# A nanobody against a BetI-type repressor domain

An asparagine stands out at this site, a polar side chain on a helix with valine, phenylalanine and isoleucine for neighbors. It belongs to the target, the BetI-type transcriptional repressor C-terminal domain-containing protein of an Actinomycetota bacterium. All structures and outcomes here come from computer models, and none has been checked by experiment.

Target sequence: MRYLVEEDVAYQKVWLELQALAWSQPGLRERVARVHGEWRGVLLEAFERARVEHSIDIPVGVLVTLVTTFNEGVILNRASGISDGHAELLEWIERWLGDGDRGAQ

Starting nanobody: QVQLQESGGGLVQAGGSLRLSCAASGRTLILITMGWFRQAPGKEREFVTAISLPGDSTNYADSVKGRFTISRDNAKNTAYLQMNSLKPEDTAVYYCAGTILFGPLLEEDVQYWGQGTQVTVSS

Predicted complex (target, then binder):
Amino acid sequence: MRYLVEEDVAYQKVWLELQALAWSQPGLRERVARVHGEWRGVLLEAFERARVEHSIDIPVGVLVTLVTTFNEGVILNRASGISDGHAELLEWIERWLGDGDRGAQ
Amino acid sequence: QVQLQESGGGLVQAGGSLRLSCAASGRTLILITMGWFRQAPGKEREFVTAISLPGDSTNYADSVKGRFTISRDNAKNTAYLQMNSLKPEDTAVYYCAGTILFGPLLEEDVQYWGQGTQVTVSS
Repeated sequence: MRYLVEEDVAYQKVWLELQALAWSQPGLRERVARVHGEWRGVLLEAFERARVEHSIDIPVGVLVTLVTTFNEGVILNRASGISDGHAELLEWIERWLGDGDRGAQ
Repeated sequence: QVQLQESGGGLVQAGGSLRLSCAASGRTLILITMGWFRQAPGKEREFVTAISLPGDSTNYADSVKGRFTISRDNAKNTAYLQMNSLKPEDTAVYYCAGTILFGPLLEEDVQYWGQGTQVTVSS
């Protein structure tokens, strides 16, 4: 368990550092944006299929942006030992998605 | 709500293989990280493996590396665990786990658990 957590945190830290450097380095910015776009494309396709299949009345771009932004915040906070509110927000997101269950009835 | 439906467990002789499946059903979006934990009788539940979007990055407990392979169907919220070269030590209830968080798959981050499927490896 411990070695997995430390290894994954180190990888996530490098990704955050690259994003920060990209603000001032145009060549790196373009590469970071391309990676983000590829990741977003994968998530958009998967979430759209699930959204339609389960009749979720939320635009897929909103869902993907919410989830990815929340995740990046969790990663950043955990790098500083902060975890306050993350579990509660996950529960809220789950309820909010459940409220869009018109098609299940 | 969201349910993880596991299948593929059973009894197998040492050295044999099994393939587990875990499909998310109900009103859910794609689970970004899916994986398995296992619990042998009288022991604490332990991490086995996980796979995360994007890029299908994988992670394995040392005790299963080289013998187990996790994969996922990106279209279906479904993960698969190929278990080869099974040993009696692999005997446990295997629980599928899922979350919308990126890896690592920490037990406290698991939003949805499967009911568990028994894997029994006889010598």

Numbering runs sequentially along each chain and follows no antibody scheme. Each round makes swaps in the parent sequence, the best binder so far, and is judged against it. Swaps are always in the binder, and contacts are written with the binder's residue first and the target's second.

## CDR3 and the target's Asn71

Round 1 is G26D/L53D/I100K/Y112F. Gly26 hydrogen-bonds through its backbone to target His54, Leu53 rests on Leu43, and Tyr112 hydrogen-bonds to Glu94. Ile100 lies against Val67 and Leu90, with a backbone bond to Asn71. In silico, these swaps should lower affinity sharply. No reliable pose emerges, perhaps because charges replace two nonpolar contacts.

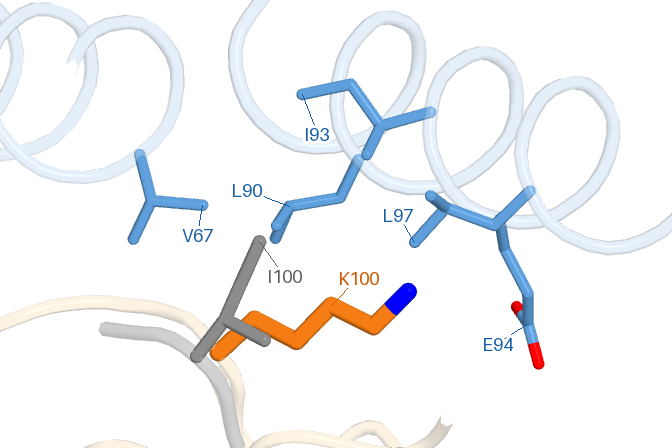
I100K overlaid on the parent's pose near target Val67, Leu90 and Glu94, with the old side chain gray, the new one orange and target residues blue. Dashes in these pictures mark polar contacts in a single prediction; some don't hold up in repeat predictions, and the text doesn't count them.

Round 2 is T28F/I100L/F102P/P104S. Thr28 grazes target Ala50 and His54, Ile100 is as before, and Pro104 touches Asp8. Phe102 leans on Asn71 and Ile75 and makes a backbone bond to Asn71. Scoring the set suggests much poorer binding, and placement is uncertain. Proline has no amide hydrogen and may disrupt the backbone bonding to Asn71.

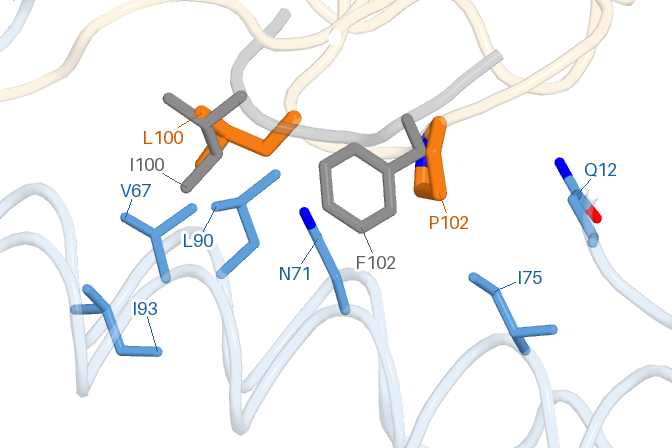
F102P and I100L beside target Val67, Asn71, Ile75 and Leu90.

Round 3 is P54T/D56K/L101I/F102T. Pro54 sits on target Trp39, Asp56 has no lasting partner, Leu101 meets Phe70 and Leu90, and Phe102 meets Asn71 and Ile75. Note on this set: predicted affinity improves, and it becomes the parent sequence.

Thr102 keeps the backbone bond to Asn71 and adds a side-chain hydrogen bond, a plausible gain since a hydroxyl suits an amide. Ile101 keeps leucine's partners, Thr54 only brushes Trp39 and Val42, and Lys56 stays free. Binder Gly103 loses its bond to Gln12. No single swap can take the credit.

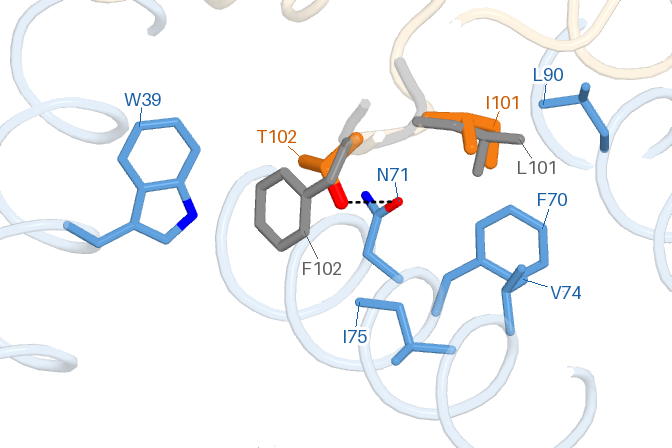
F102T and L101I among target Phe70, Asn71, Ile75 and Leu90.

## The loops beside His54 and Trp39

Round 4 is R27N/I101E. Arg27 lies along target His54 and bonds to the backbone of His54, Ser55 and Asp101, while Ile101 touches Phe70 and Leu90. The pair seems to diminish predicted affinity greatly, leaving no dependable pose. Asparagine lacks arginine's reach, and glutamate is probably costly to bury against nonpolar side chains.

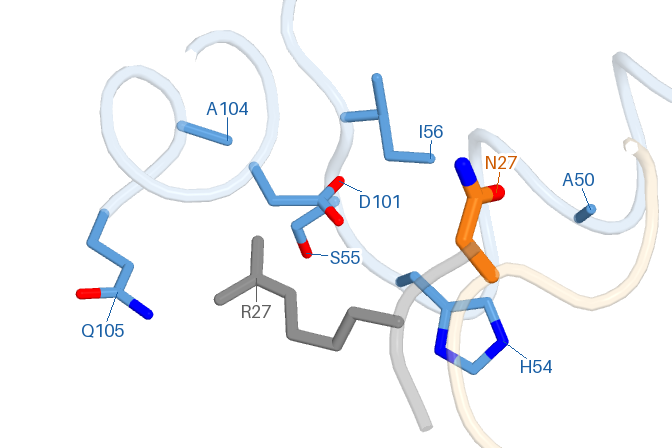
R27N overlaid on the parent's pose near target His54, Ser55 and Asp101.

Round 5 is G26Q/T54W. Gly26 has its backbone bond to target His54, and Thr54 skims Trp39 and Val42. Honestly, this mutant looks like a big step backward in the model, which cannot place it with confidence. Tryptophan may be too bulky here, or the loop may need glycine's flexibility.

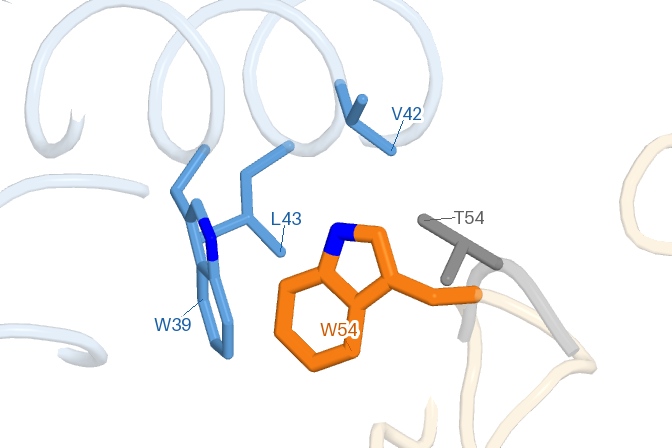
T54W beside target Trp39, Val42 and Leu43.

## Hydrophobic contacts at Phe47, Phe70 and Leu90

Round 6 is I100F/T102I/P104F/V110A. Ile100 and Thr102 both bond to target Asn71, Ile100 also touches Leu90, Pro104 meets Asp8, and Val110 has no regular contact. In silico, affinity should fall steeply. No convincing pose forms; the hydroxyl at 102 is gone, and two new rings may crowd CDR3.

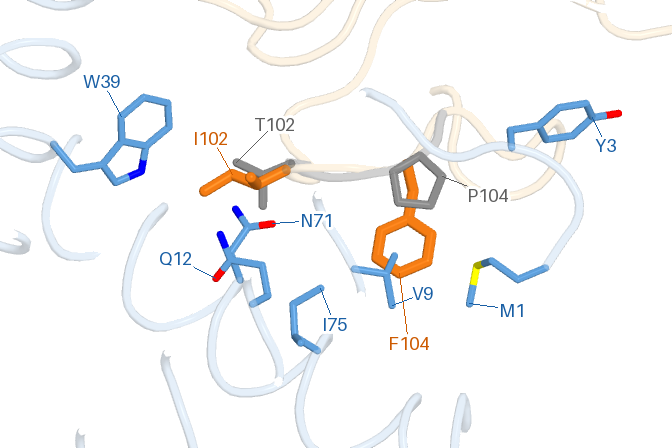
T102I and P104F near target Val9, Gln12, Asn71 and Ile75.

Round 7 is L29V/T102D/E108T. Leu29 nestles among target Phe47, Leu63 and Leu97, Thr102 bonds to Asn71, and Glu108 grazes Arg78. Scoring suggests poorer binding. The pose shifts: Val29 retains only Phe47, Asp102 keeps only the backbone bond, and Thr108 has no steady partner. New contacts elsewhere, such as Ile32 with Val67, apparently do not repay these losses.

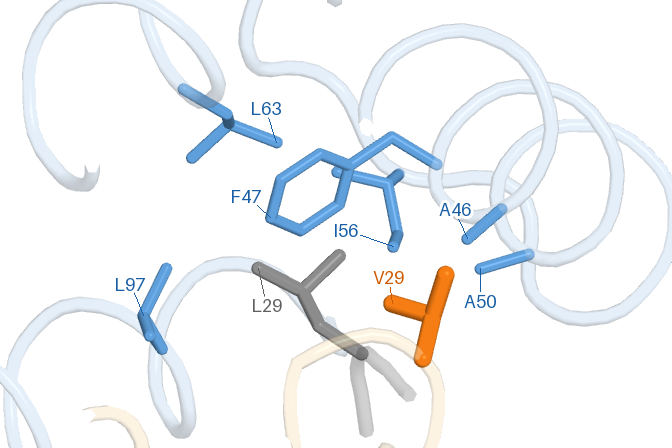
L29V among target Phe47, Leu63 and Leu97.

Round 8 is N59Y/I100T/P104S/L106A. Asn59 hydrogen-bonds to target Asp8, which Pro104 also touches; Ile100 meets Asn71 and Leu90, and Leu106 brushes Arg78. Note on these swaps: modelled affinity weakens severely. The pose is unresolved, possibly because CDR3 gives up both nonpolar surface and proline's stiffness.

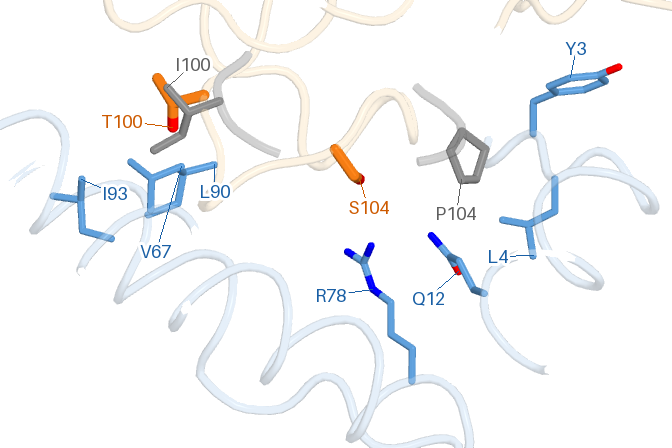
I100T and P104S overlaid on the parent's pose near target Gln12, Val67 and Leu90.

Round 9 is T28F/I100L/I101F/T102F. Thr28 lightly touches target Ala50, His54 and Ile56, while binder residues 100 to 102 cover Phe70, Asn71 and Leu90. The combination seems to diminish computed affinity greatly.

In a shifted pose, Phe28 engages His54, Phe101 adds Val74, and Phe102 reaches Trp39, Leu43 and Thr68. However, the side-chain bond to Asn71 disappears, Leu100 loses Leu90, Ile32 leaves Leu43, and Leu53 leaves Trp39. The rings may win their contacts by displacing the rest of the binder.

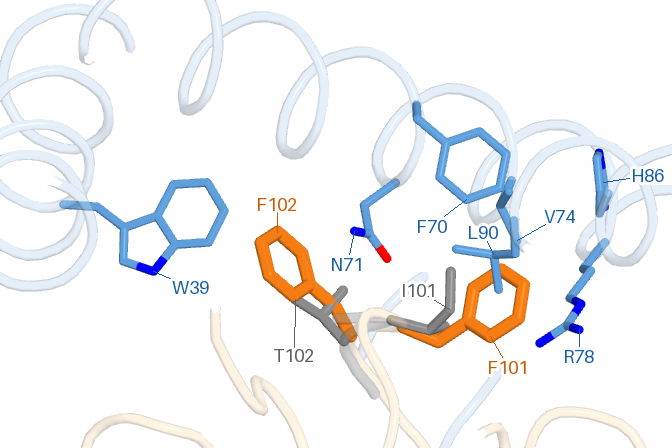
T102F and I101F near target Trp39, Phe70, Asn71, Val74 and Leu90.

Round 10 is R27S/N59K/I100N/Q111K. Arg27 bonds to the target backbone around His54, Asn59 bonds to Asp8, Ile100 bonds to Asn71, and both Ile100 and Gln111 touch Leu90. Honestly, the prediction looks like a major step backward, with no trustworthy pose. Serine probably cannot span arginine's distance, and Leu90 gets more polar neighbors.

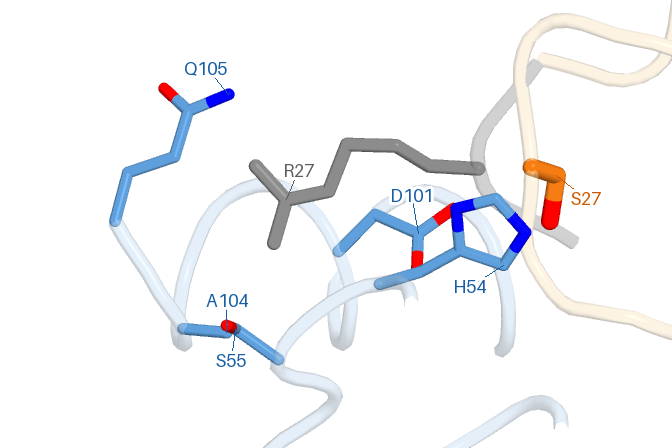
R27S overlaid on the parent's pose near target His54, Ser55 and Asp101.

## CDR1 along the Ala46 to His54 helix

Round 11 is I30P/I101L. Ile30 rests on target Ala46 and Phe47, and Ile101 on Phe70 and Leu90. In silico, the pair should raise affinity, and it becomes the parent sequence. Pro30 extends the contact to Ala50, while Leu101 keeps the same partners. Thr54 gains a hydrogen bond to Glu6 as Leu53 leaves Trp39. Proline's compact ring may suit these small alanines and steady the loop, though its effect is not isolated.

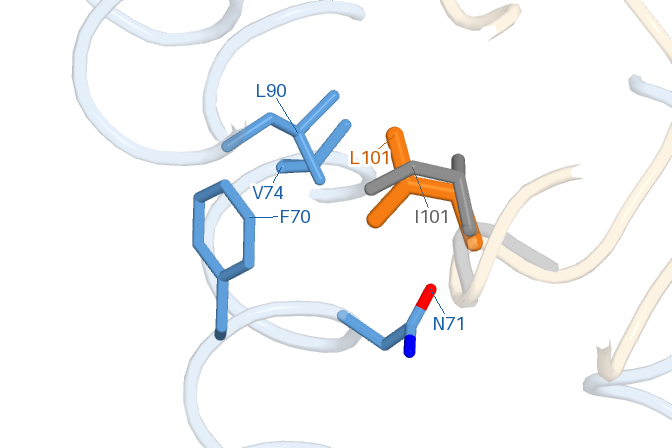
I101L beside target Phe70, Asn71, Val74 and Leu90.

Round 12 is R27Q/I100T/L101R/P104V. Arg27 now touches target His54 and forms a salt bridge with Asp101. Ile100 meets Asn71 and Leu90, Leu101 meets Phe70 and Leu90, and Pro104 meets Asp8 and Val9. Scoring suggests far poorer binding, without a settled pose. Glutamine cannot keep the salt bridge, and arginine likely fits the nonpolar patch badly.

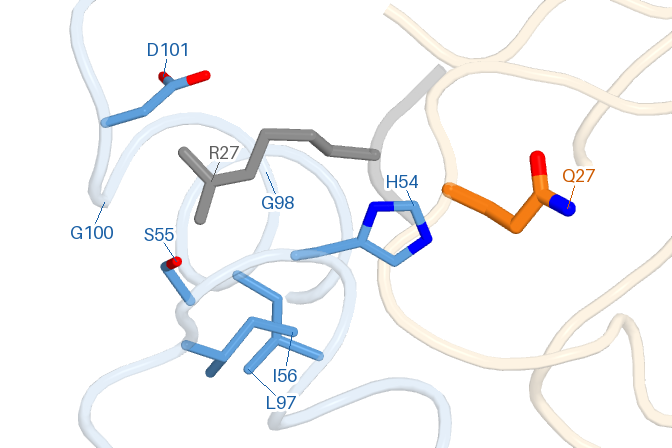
R27Q overlaid on the parent's pose near target His54, Leu97 and Asp101.

Round 13 is G26R/L29V/I32V. Gly26 just reaches target His54, Leu29 contacts Phe47, Leu63 and Leu97, and Ile32 lies on Leu43 and Phe47. Note on the trio: predicted affinity weakens. Arg26 bonds to His54 and the Glu53 backbone, but Arg27 loses His54. Val29 holds only Leu97, and Val32 merely skims Leu43 and Val67. As in round 7, valine looks too short at 29.

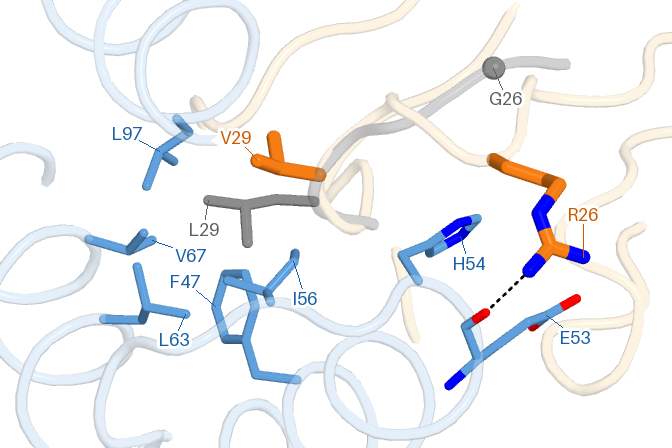
L29V and G26R near target Phe47, Glu53, His54, Leu63 and Leu97.

## CDR2 and the target's N-terminus

Round 14 is L53K/K56Q/S57R. Leu53 grazes target Val42, Leu43 and Ala46, Lys56 grazes Arg2 and Tyr3, and Ser57 hydrogen-bonds to Glu7 and the Glu6 backbone. The set seems to diminish modelled affinity drastically, and the binder cannot be placed reliably. Despite the nearby acids, arginine may be too large for serine's spot, and lysine may dislike leucine's nonpolar surroundings.

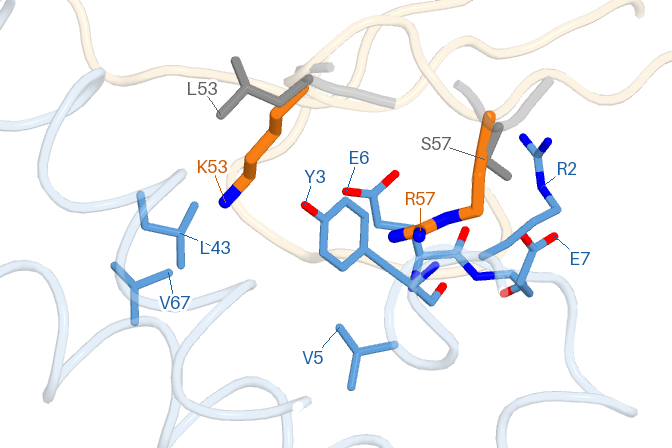
S57R and L53K overlaid on the parent's pose near target Glu6, Glu7 and Leu43.

Round 15 is S52G/T54A/S57G/L101Q. Ser52, Thr54 and Ser57 all hydrogen-bond to target Glu6, and Leu101 touches Phe70 and Leu90. Honestly, the mutant looks like a step backward in predicted binding. The glycines make no steady contact, and Ala54 rests on Val42. Gln101 keeps its neighbors, but Thr102 loses its side-chain bond to Asn71. Stripping the hydroxyls from around Glu6 probably contributes.

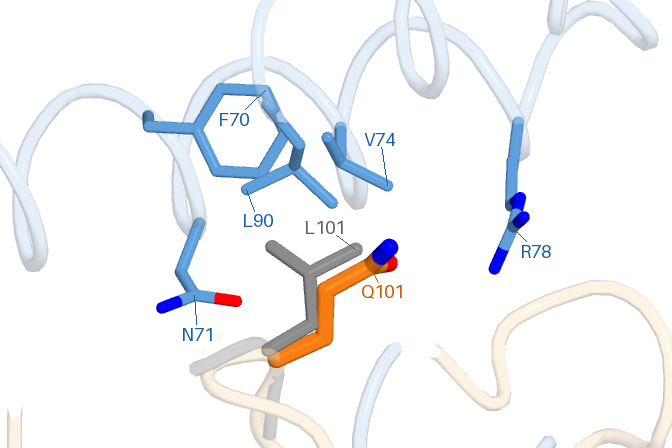
L101Q among target Phe70, Asn71, Val74 and Leu90.

## CDR3 beside Arg78

Round 16 is L101I/L106Y/V110A. Leu101 touches target Phe70 and Leu90, Leu106 brushes Arg78, and Val110 has no lasting partner. In silico, these swaps should raise affinity, and they are carried forward.

Tyr106 settles against Arg78, plausibly because an aromatic ring pairs well with arginine's flat, charged group. Ile101 keeps the same neighbors, and Ala110 stays free. Elsewhere, Leu53 and Thr54 gain backbone bonds to Glu6, Thr54 reaches Tyr3, and Pro104 loses Val9. The individual contributions cannot be separated.

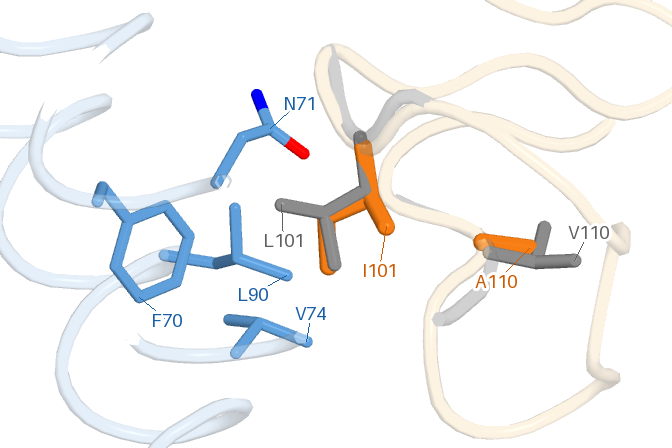
L101I and V110A, with target Phe70, Asn71, Val74 and Leu90.

## What the target wants

The best design is that of round 16, carrying I30P/P54T/D56K/L101I/F102T/L106Y/V110A relative to the start. It is predicted to bind far better than the starting nanobody, with moderate confidence in the interface.

Final nanobody: QVQLQESGGGLVQAGGSLRLSCAASGRTLPLITMGWFRQAPGKEREFVTAISLTGKSTNYADSVKGRFTISRDNAKNTAYLQMNSLKPEDTAVYYCAGTIITGPLYEEDAQYWGQGTQVTVSS

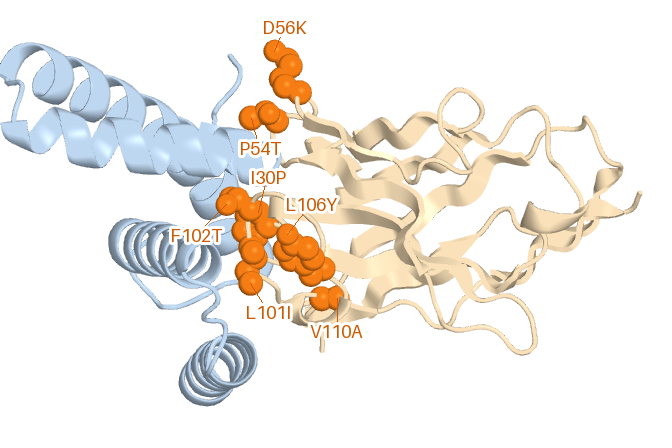
The final complex, with the target pale blue, the binder pale orange and side chains that differ from the start as orange spheres.

In CDR3, the predictions favor Ile100 against target Leu90, isoleucine or leucine at 101 against Phe70 and Leu90, and Thr102 bonding to Asn71 through both backbone and side chain. Pro104 meets Asp8, Tyr106 and Asp109 share Arg78, and Tyr112 bonds to Glu94.

In CDR1, they favor Gly26 beside target His54, Arg27 reaching Asp101, and nonpolar Leu29, Pro30 and Ile32 around Phe47. In CDR2, they favor small hydroxyl side chains at 52, 54 and 57 around target Glu6.

Because swaps always come in groups, the cautions are inferences. The models disfavor replacing binder Ile100, Arg27 or Pro104, shortening Leu29, putting charge at 53 or 101, and filling positions 100 to 102 with aromatic rings.